# Designing a minibinder for a 4Fe-4S ferredoxin-type protein

The target was a 4Fe-4S ferredoxin-type domain-containing protein from Gammaproteobacteria.

Target sequence: MYFEKLNSLYSEKCVYCGMCLEHCPTYAVTKNESESPRGRISLISALNNGDLEVNIRSLTHINNCVLCLSCQKTCPANVNFQNIMETFRNKNFKNLSHKTKISLFINKVHMILKITFHKIKLL

Starting binder: EKKEELLKEALAELILAFIEFLKEFGDKEKEEKFVEIYREYKENGGSIETLIAILAKQLIDIAEKFGSDTELRRAIAEFVIELIILFNPVKNQ

This is the structural model for those sequences.
Amino acid sequence: MYFEKLNSLYSEKCVYCGMCLEHCPTYAVTKNESESPRGRISLISALNNGDLEVNIRSLTHINNCVLCLSCQKTCPANVNFQNIMETFRNKNFKNLSHKTKISLFINKVHMILKITFHKIKLL
Amino acid sequence: EKKEELLKEALAELILAFIEFLKEFGDKEKEEKFVEIYREYKENGGSIETLIAILAKQLIDIAEKFGSDTELRRAIAEFVIELIILFNPVKNQ
């Protein structure tokens, strides 16, 4: 409860301005809001509040973040993105089945490769 | 030059993802081994081919440990193949 309340306070600082989008590698390759920093904040908020049940699709989007923190450095509202992500992952990833953990790993590998090929194409 | 730097960044991120994966399975010995490999690569400018071979060997060892999990074996095989394609100096045509 205390950690959930603290995490919610950090999420509420986000004003959804979109300044993070141009700095996010997973958003750049997907153009999917759920693969953006503000989209992940929204997913985490919904999961923490119980508005959305924990599901593989939401966990995949959250896990695909490479924690480069480019979004945090440019955030005008000073959202502590690192804390939001680490708190959620530490709480929600421990008790996942082996099959789910493998699926998350494979998806992250594919995302890293997509980001790399995208950057190479821009050369 | 720039392509090689992007490939090194990708490899570093893949190593970090694998370390996180090992934490999820609770395999502390393999985690410590990969942290040592990552440090050596980062500090000494080690060979990409050597790092890929070591990573592939560790993934094969994990697949053998979970012998009845066909999905894990397939996922590891696909991961190894994608690494070989990505870091092939001749390129993937």

Nothing here was measured experimentally; all structures and binding effects are computational predictions.

Trial 1. Changing the binder's phenylalanine 21 to serine made the modelled interaction much weaker. In the parent sequence, this ring on the first helix rested against the target's Ile102 and Phe105. The variant could not be placed with confidence, so its contacts are unknown, but a small, polar serine would probably leave those hydrophobic side chains uncovered.

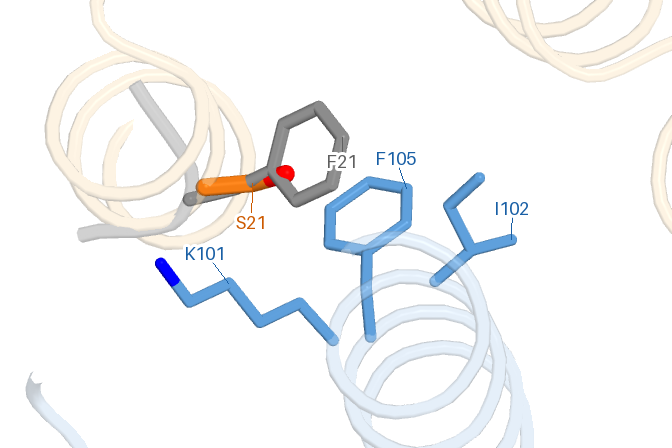
Phenylalanine 21 to serine near Lys101, Ile102 and Phe105, with the old side chain gray, the new one orange and target residues blue. The close-ups each come from a single predicted structure, whose polar contacts are dashed; the description keeps to bonds found in a majority of the models.

Trial 2. Alanine 17 to aspartate and phenylalanine 18 to leucine, both in the first helix, were together predicted to destabilize the complex. Ala17 had grazed the target's Phe105, Lys108 and Ile112, while Phe18 lay against Phe105. No reliable binding arrangement emerged for the variant. A charge beside hydrophobic residues or the loss of a ring could be responsible, and this trial could not separate them.

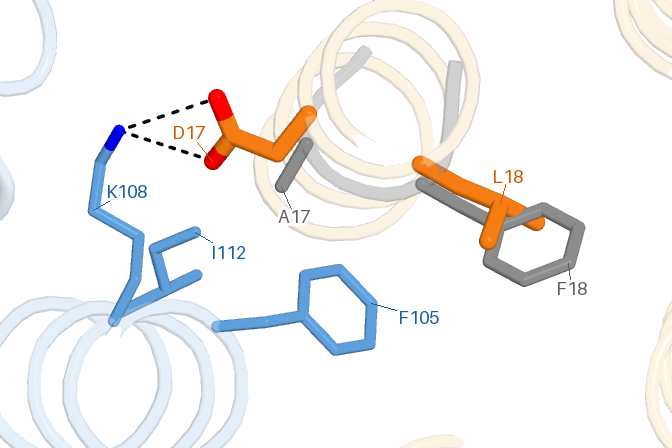
Alanine 17 to aspartate and phenylalanine 18 to leucine, with the target's Phe105, Lys108 and Ile112.

Trial 3. With glutamate 13 changed to tryptophan, the modelled interaction got stronger. The glutamate, on the first helix, had reached only the target's Ile112, whereas tryptophan also covered Val66 and Ile115. Its broad ring probably suited this nonpolar patch better than a carboxylate did. Salt bridges also appeared from the binder's Glu9 and Glu20 to the target's Lys119 and Lys108, respectively. This variant became the parent sequence.

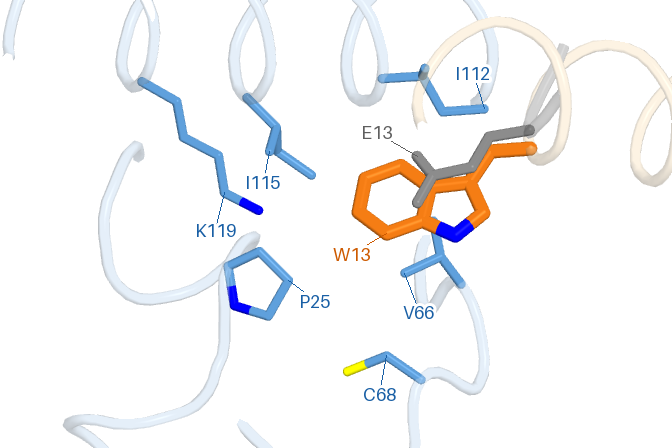
Glutamate 13 to tryptophan, with target residues including Val66, Ile112, Ile115 and Lys119.

Trial 4. Pairing lysine 3 to asparagine with glutamate 78 to histidine was predicted to destabilize the complex greatly. Position 3, early in the first helix, touched the target's Ile120 before and after. Position 78, in the fourth helix, made no lasting contact with the target in either form. The contacts do not explain the result, and neither substitution can be singled out.

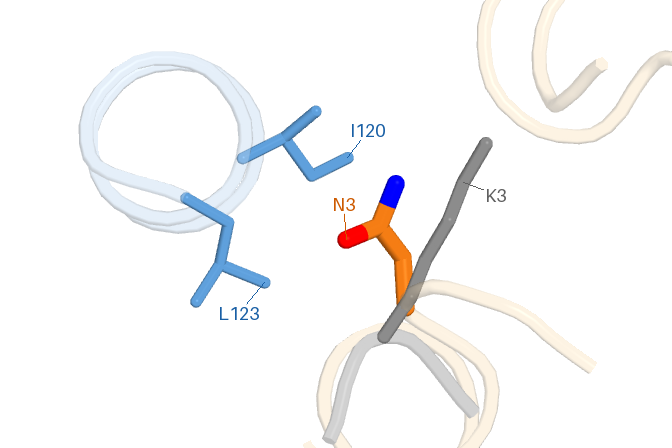
Lysine 3 to asparagine, with the target's Ile120 and Leu123.

Trial 5. Leucine 14 to histidine weakened the modelled interaction. Leucine had sat against the target's Val109 and Ile112, and histidine kept both while reaching Leu113 too. All three are hydrophobic, so the likely cost was burying polar ring nitrogens with no hydrogen-bonding partner. Touching more of the target need not help when the chemistry is mismatched.

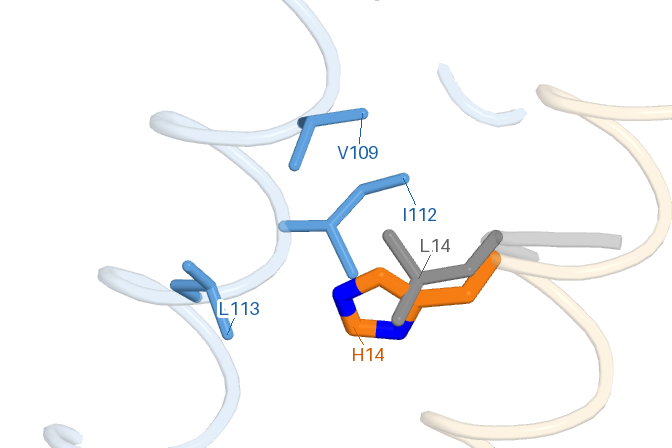
Leucine 14 to histidine, with the target's Val109, Ile112 and Leu113.

Trial 6. After tryptophan 13 to arginine, the modelled interaction was about as strong as before. Arginine kept the target's Val66 and Ile112, let go of Ile115 and brought its positive charge close to Lys119. Elsewhere, the binder's Glu24 switched its salt bridge from the target's Lys101 to Arg89, and the binder's Leu86 lost the target's Phe117. Arginine's long hydrocarbon stem may have stood in for much of the ring. The parent sequence kept tryptophan.

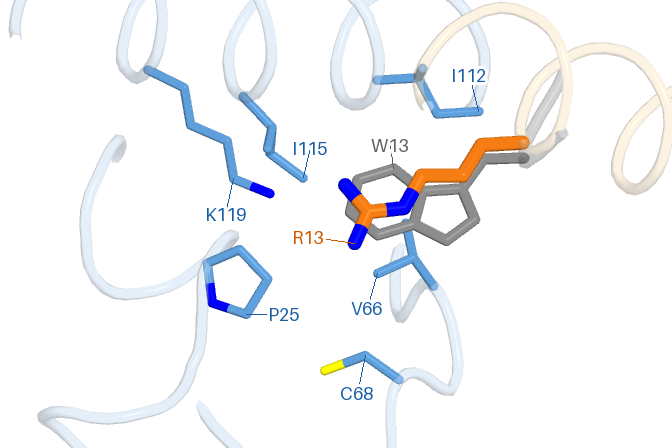
Tryptophan 13 to arginine, with target residues including Val66, Ile112, Ile115 and Lys119.

Trial 7. Replacing alanine 10 with methionine was predicted to destabilize the complex. Both side chains met the target's Thr116, so the extra length found no new partner. Meanwhile, the binder's Leu6 lost the target's Leu123, and the bridge from Glu9 to the target's Lys119 disappeared. The larger residue may have propped this end of the first helix away from the target.

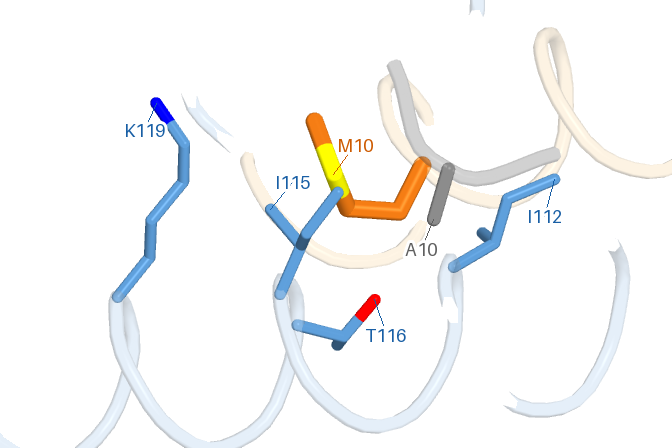
Alanine 10 to methionine, with the target's Ile112, Ile115, Thr116 and Lys119.

Trial 8. Leucine 72 to glutamate, in the fourth helix, strengthened the modelled interaction. Leucine had leaned on the target's Ile102, while glutamate only brushed Ile102 and Lys99, and the binder's Glu20 lost its bridge to the target's Lys108. These contacts do not readily explain the gain, although a negative charge may be welcome near this lysine-rich stretch of the target. Glu72 joined Trp13 in the parent sequence.

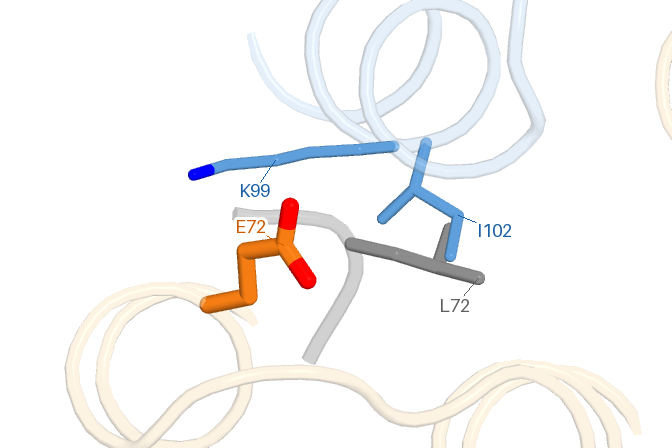
Leucine 72 to glutamate near the target's Lys99 and Ile102, with the old binder laid onto the new pose.

Trial 9. Phenylalanine 18 to leucine, this time alone, left the modelled interaction weaker. Phenylalanine had lain firmly against the target's Phe105, which leucine hardly reached. The binder's Ile62 picked up Phe105, its Phe79 picked up the target's Ile106, and the Glu20 bridge to Lys108 returned, but these did not compensate. Contact between the two aromatic rings appeared to matter.

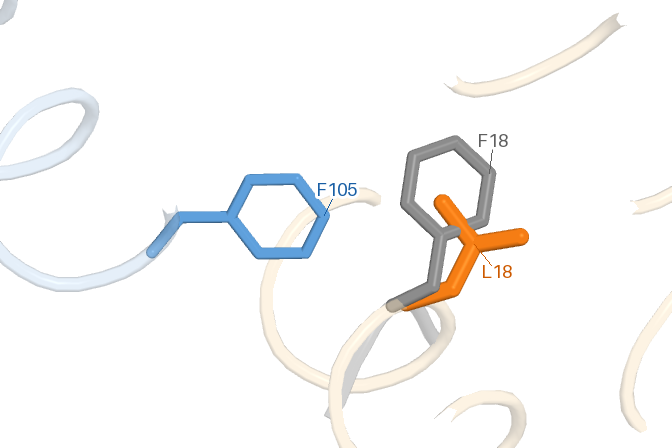
Phenylalanine 18 to leucine, with the target's Phe105.

Trial 10. Substituting aspartate 69 to tyrosine was predicted to destabilize the complex. From a binder loop, the aspartate had formed a salt bridge with the target's Lys99. Tyrosine lay against the same lysine but had no charge to offer, which suggests that electrostatic attraction was worth more here than added surface.

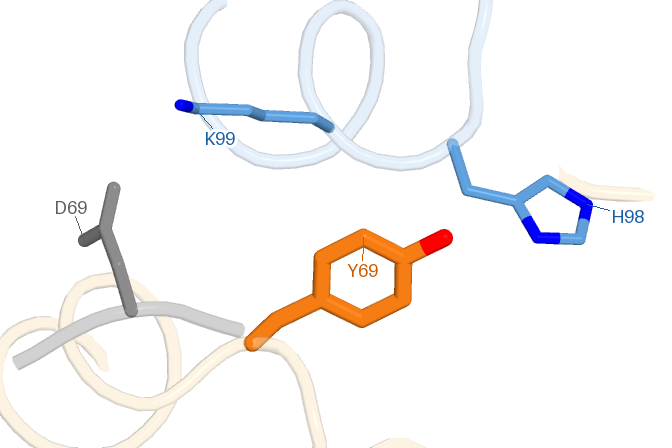
Aspartate 69 to tyrosine, with the target's His98 and Lys99.

Trial 11. The modelled interaction became far weaker with alanine 17 changed to methionine. Alanine had nestled against the target's Phe105 and Lys108, and methionine added Val109 and Ile112. However, the binder's Glu24 lost its backbone hydrogen bond with the target's Lys101. As at position 10, a long side chain may have acted as a wedge where the helices needed to sit close.

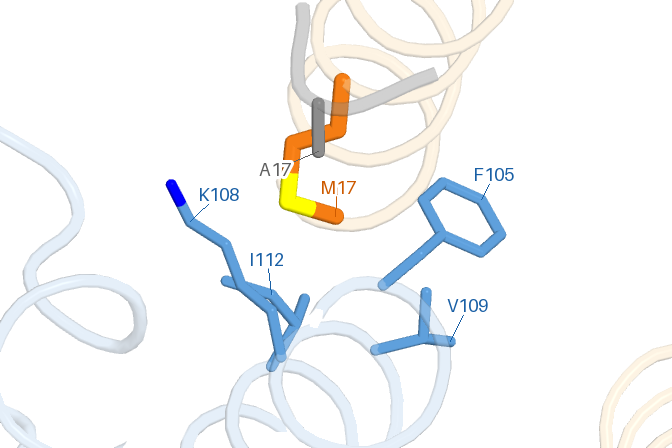
Alanine 17 to methionine, with the target's Phe105, Lys108, Val109 and Ile112.

Trial 12. Leucine 14 to isoleucine and phenylalanine 25 to methionine were jointly predicted to stabilize the complex. In the parent sequence, Leu14 now touched only the target's Val109, and isoleucine regained Ile112 while staying nonpolar. Further along the first helix, Met25 kept the target's His98 and Lys101 but gave up Ile102. The binder's Glu20 gained bridges to the target's Arg89 and Lys108, and Glu24 gained one to Arg89, while Asp69 lost Lys99. The helix may have settled into a better fit, though neither substitution can take sole credit. Both were carried forward.

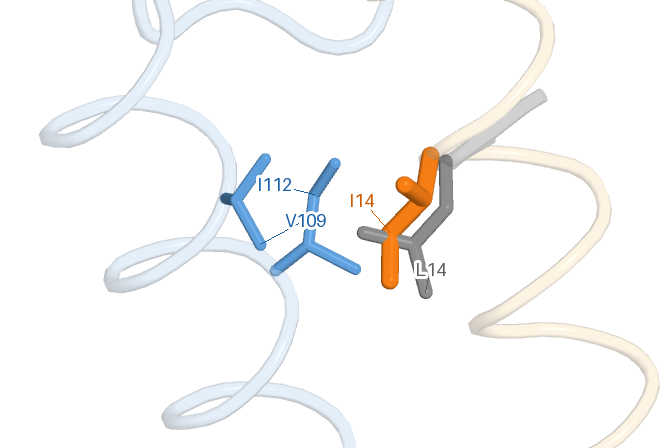
Leucine 14 to isoleucine, with the target's Val109 and Ile112.

Trial 13. Glutamate 20 to proline, combined with phenylalanine 21 to tyrosine, left the modelled interaction essentially unchanged. Glu20 had bridged to the target's Arg89 and Lys108, whereas proline only skimmed Arg89. Tyr21 retained the target's Lys101 and Ile102 but not Phe105. The binder's Glu24 settled against Arg89, and Met25 lost Lys101. Given these losses and proline's tendency to disrupt helices, the contacts do not explain the even result. Neither substitution was kept.

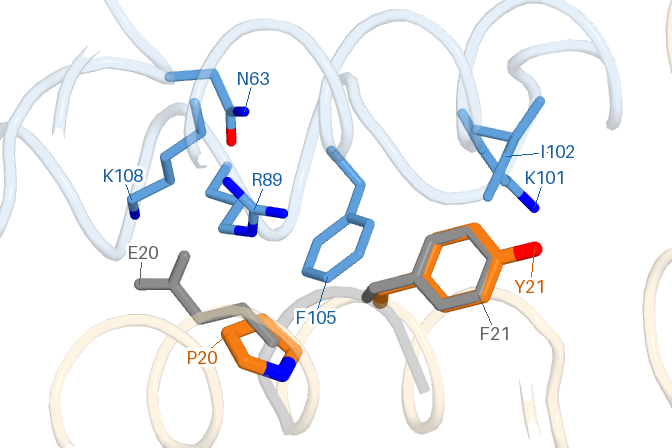
Glutamate 20 to proline and phenylalanine 21 to tyrosine, with target residues including Arg89, Lys101, Ile102, Phe105 and Lys108.

Trial 14. Changing leucine 7 to lysine made the modelled interaction stronger. Leucine, on the first helix, had only lightly touched the target's Thr116 and Ile120, and lysine made no stable contact. The visible gains were far off, where the binder's Glu71 bridged to the target's Lys99 and Glu72 rested on Ile102. The effect was probably indirect, perhaps because a charged residue suited a largely exposed position. Lys7 entered the parent sequence.

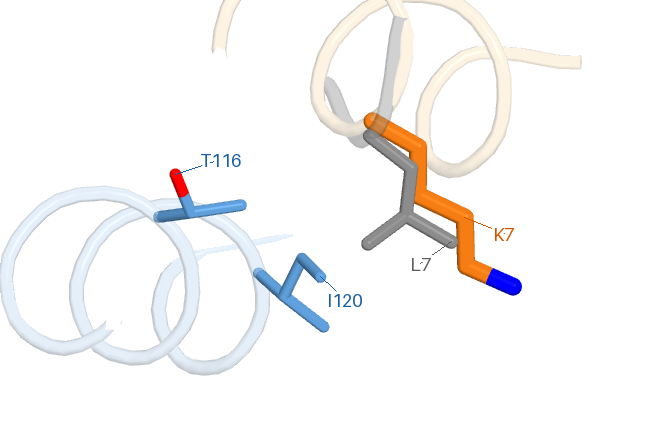
Leucine 7 to lysine, with the target's Thr116 and Ile120.

Trial 15. Glutamate 72 to tryptophan was predicted to destabilize the complex. Glu72 by now lay against the target's His98, Lys99 and Ile102, and tryptophan kept only the latter two. The binder's Asp69 replaced Glu71 as the salt-bridge partner of Lys99, and Leu6 lost the target's Leu123. With both leucine and tryptophan trailing glutamate, this site seemed to favor negative charge over hydrophobic bulk.

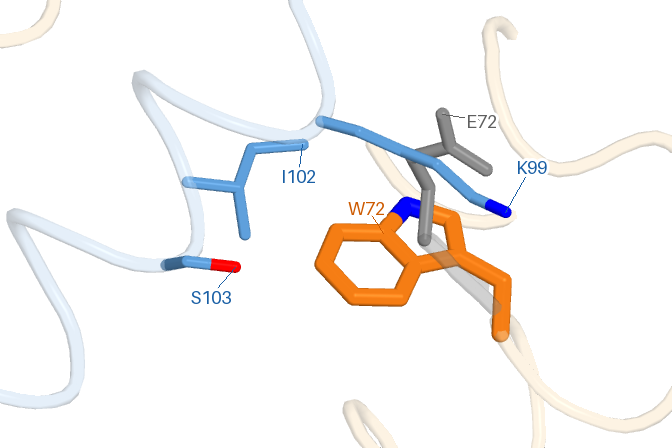
Glutamate 72 to tryptophan near the target's Lys99, Ile102 and Ser103, with the old binder laid onto the new pose.

Trial 16. With lysine 7 changed to isoleucine, the modelled interaction weakened sharply. Neither residue had a persistent target partner, yet the binder's Glu72 and Ile76 both lost the target's Ile102. Direct contacts cannot account for this. Like leucine, isoleucine may have been a poor match for an exposed site, and its branched side chain is also less suited to a helix.

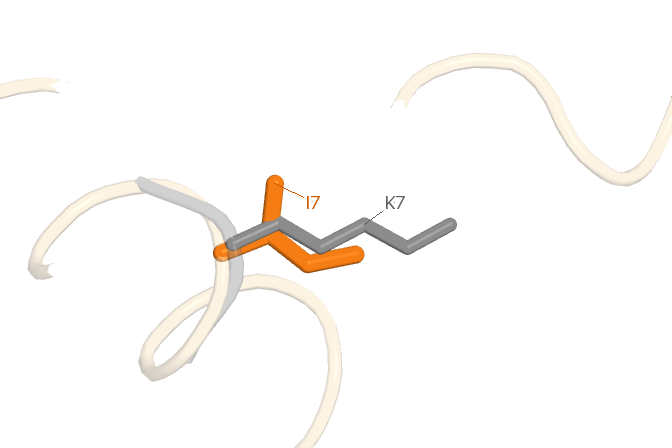
Lysine 7 to isoleucine, with no target residue close enough to be drawn.

The best design was the one from trial 14, carrying leucine 7 to lysine, glutamate 13 to tryptophan, leucine 14 to isoleucine, phenylalanine 25 to methionine and leucine 72 to glutamate. Its modelled interaction was far stronger than the starting binder's, and its interface was predicted with confidence.

Final binder: EKKEELKKEALAWIILAFIEFLKEMGDKEKEEKFVEIYREYKENGGSIETLIAILAKQLIDIAEKFGSDTEERRAIAEFVIELIILFNPVKNQ

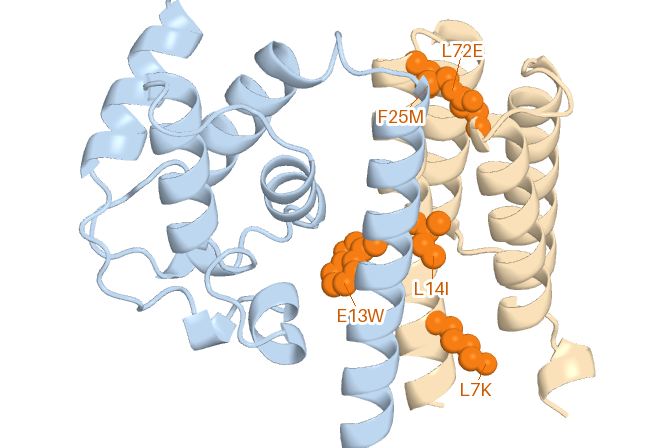
The final complex, with the target pale blue, the binder pale orange and side chains that differ from the start as orange spheres.

Against this target, the predictions favor a close hydrophobic fit along the helical face running from Ile102 to Ile120. On the binder, that means aromatic rings at 18 and 21 beside the target's Phe105, and a nonpolar residue at 14 against Val109 and Ile112. Position 13 needs reach toward the target's Val66 and Ile112, which tryptophan and arginine supplied about equally well. Alanines at 10 and 17 appear to let the helices approach closely. The binder's Leu6, Ile76, Phe79, Leu86 and Phe87 extend the hydrophobic contact, though they were never varied.

Around that core, the predictions favor acidic binder residues at 69 and 72, near the target's Lys99. The binder's Glu9, Glu20, Glu24 and Glu71 also form modelled salt bridges, although Glu20 could be replaced without predicted loss alongside Tyr21. Position 7 did best as lysine, despite having no steady contact with the target. The changes to avoid, by these predictions, are bulk at 10 or 17, loss of the rings at 18 or 21, a polar ring at 14, and hydrophobic replacements at 7, 69 or 72.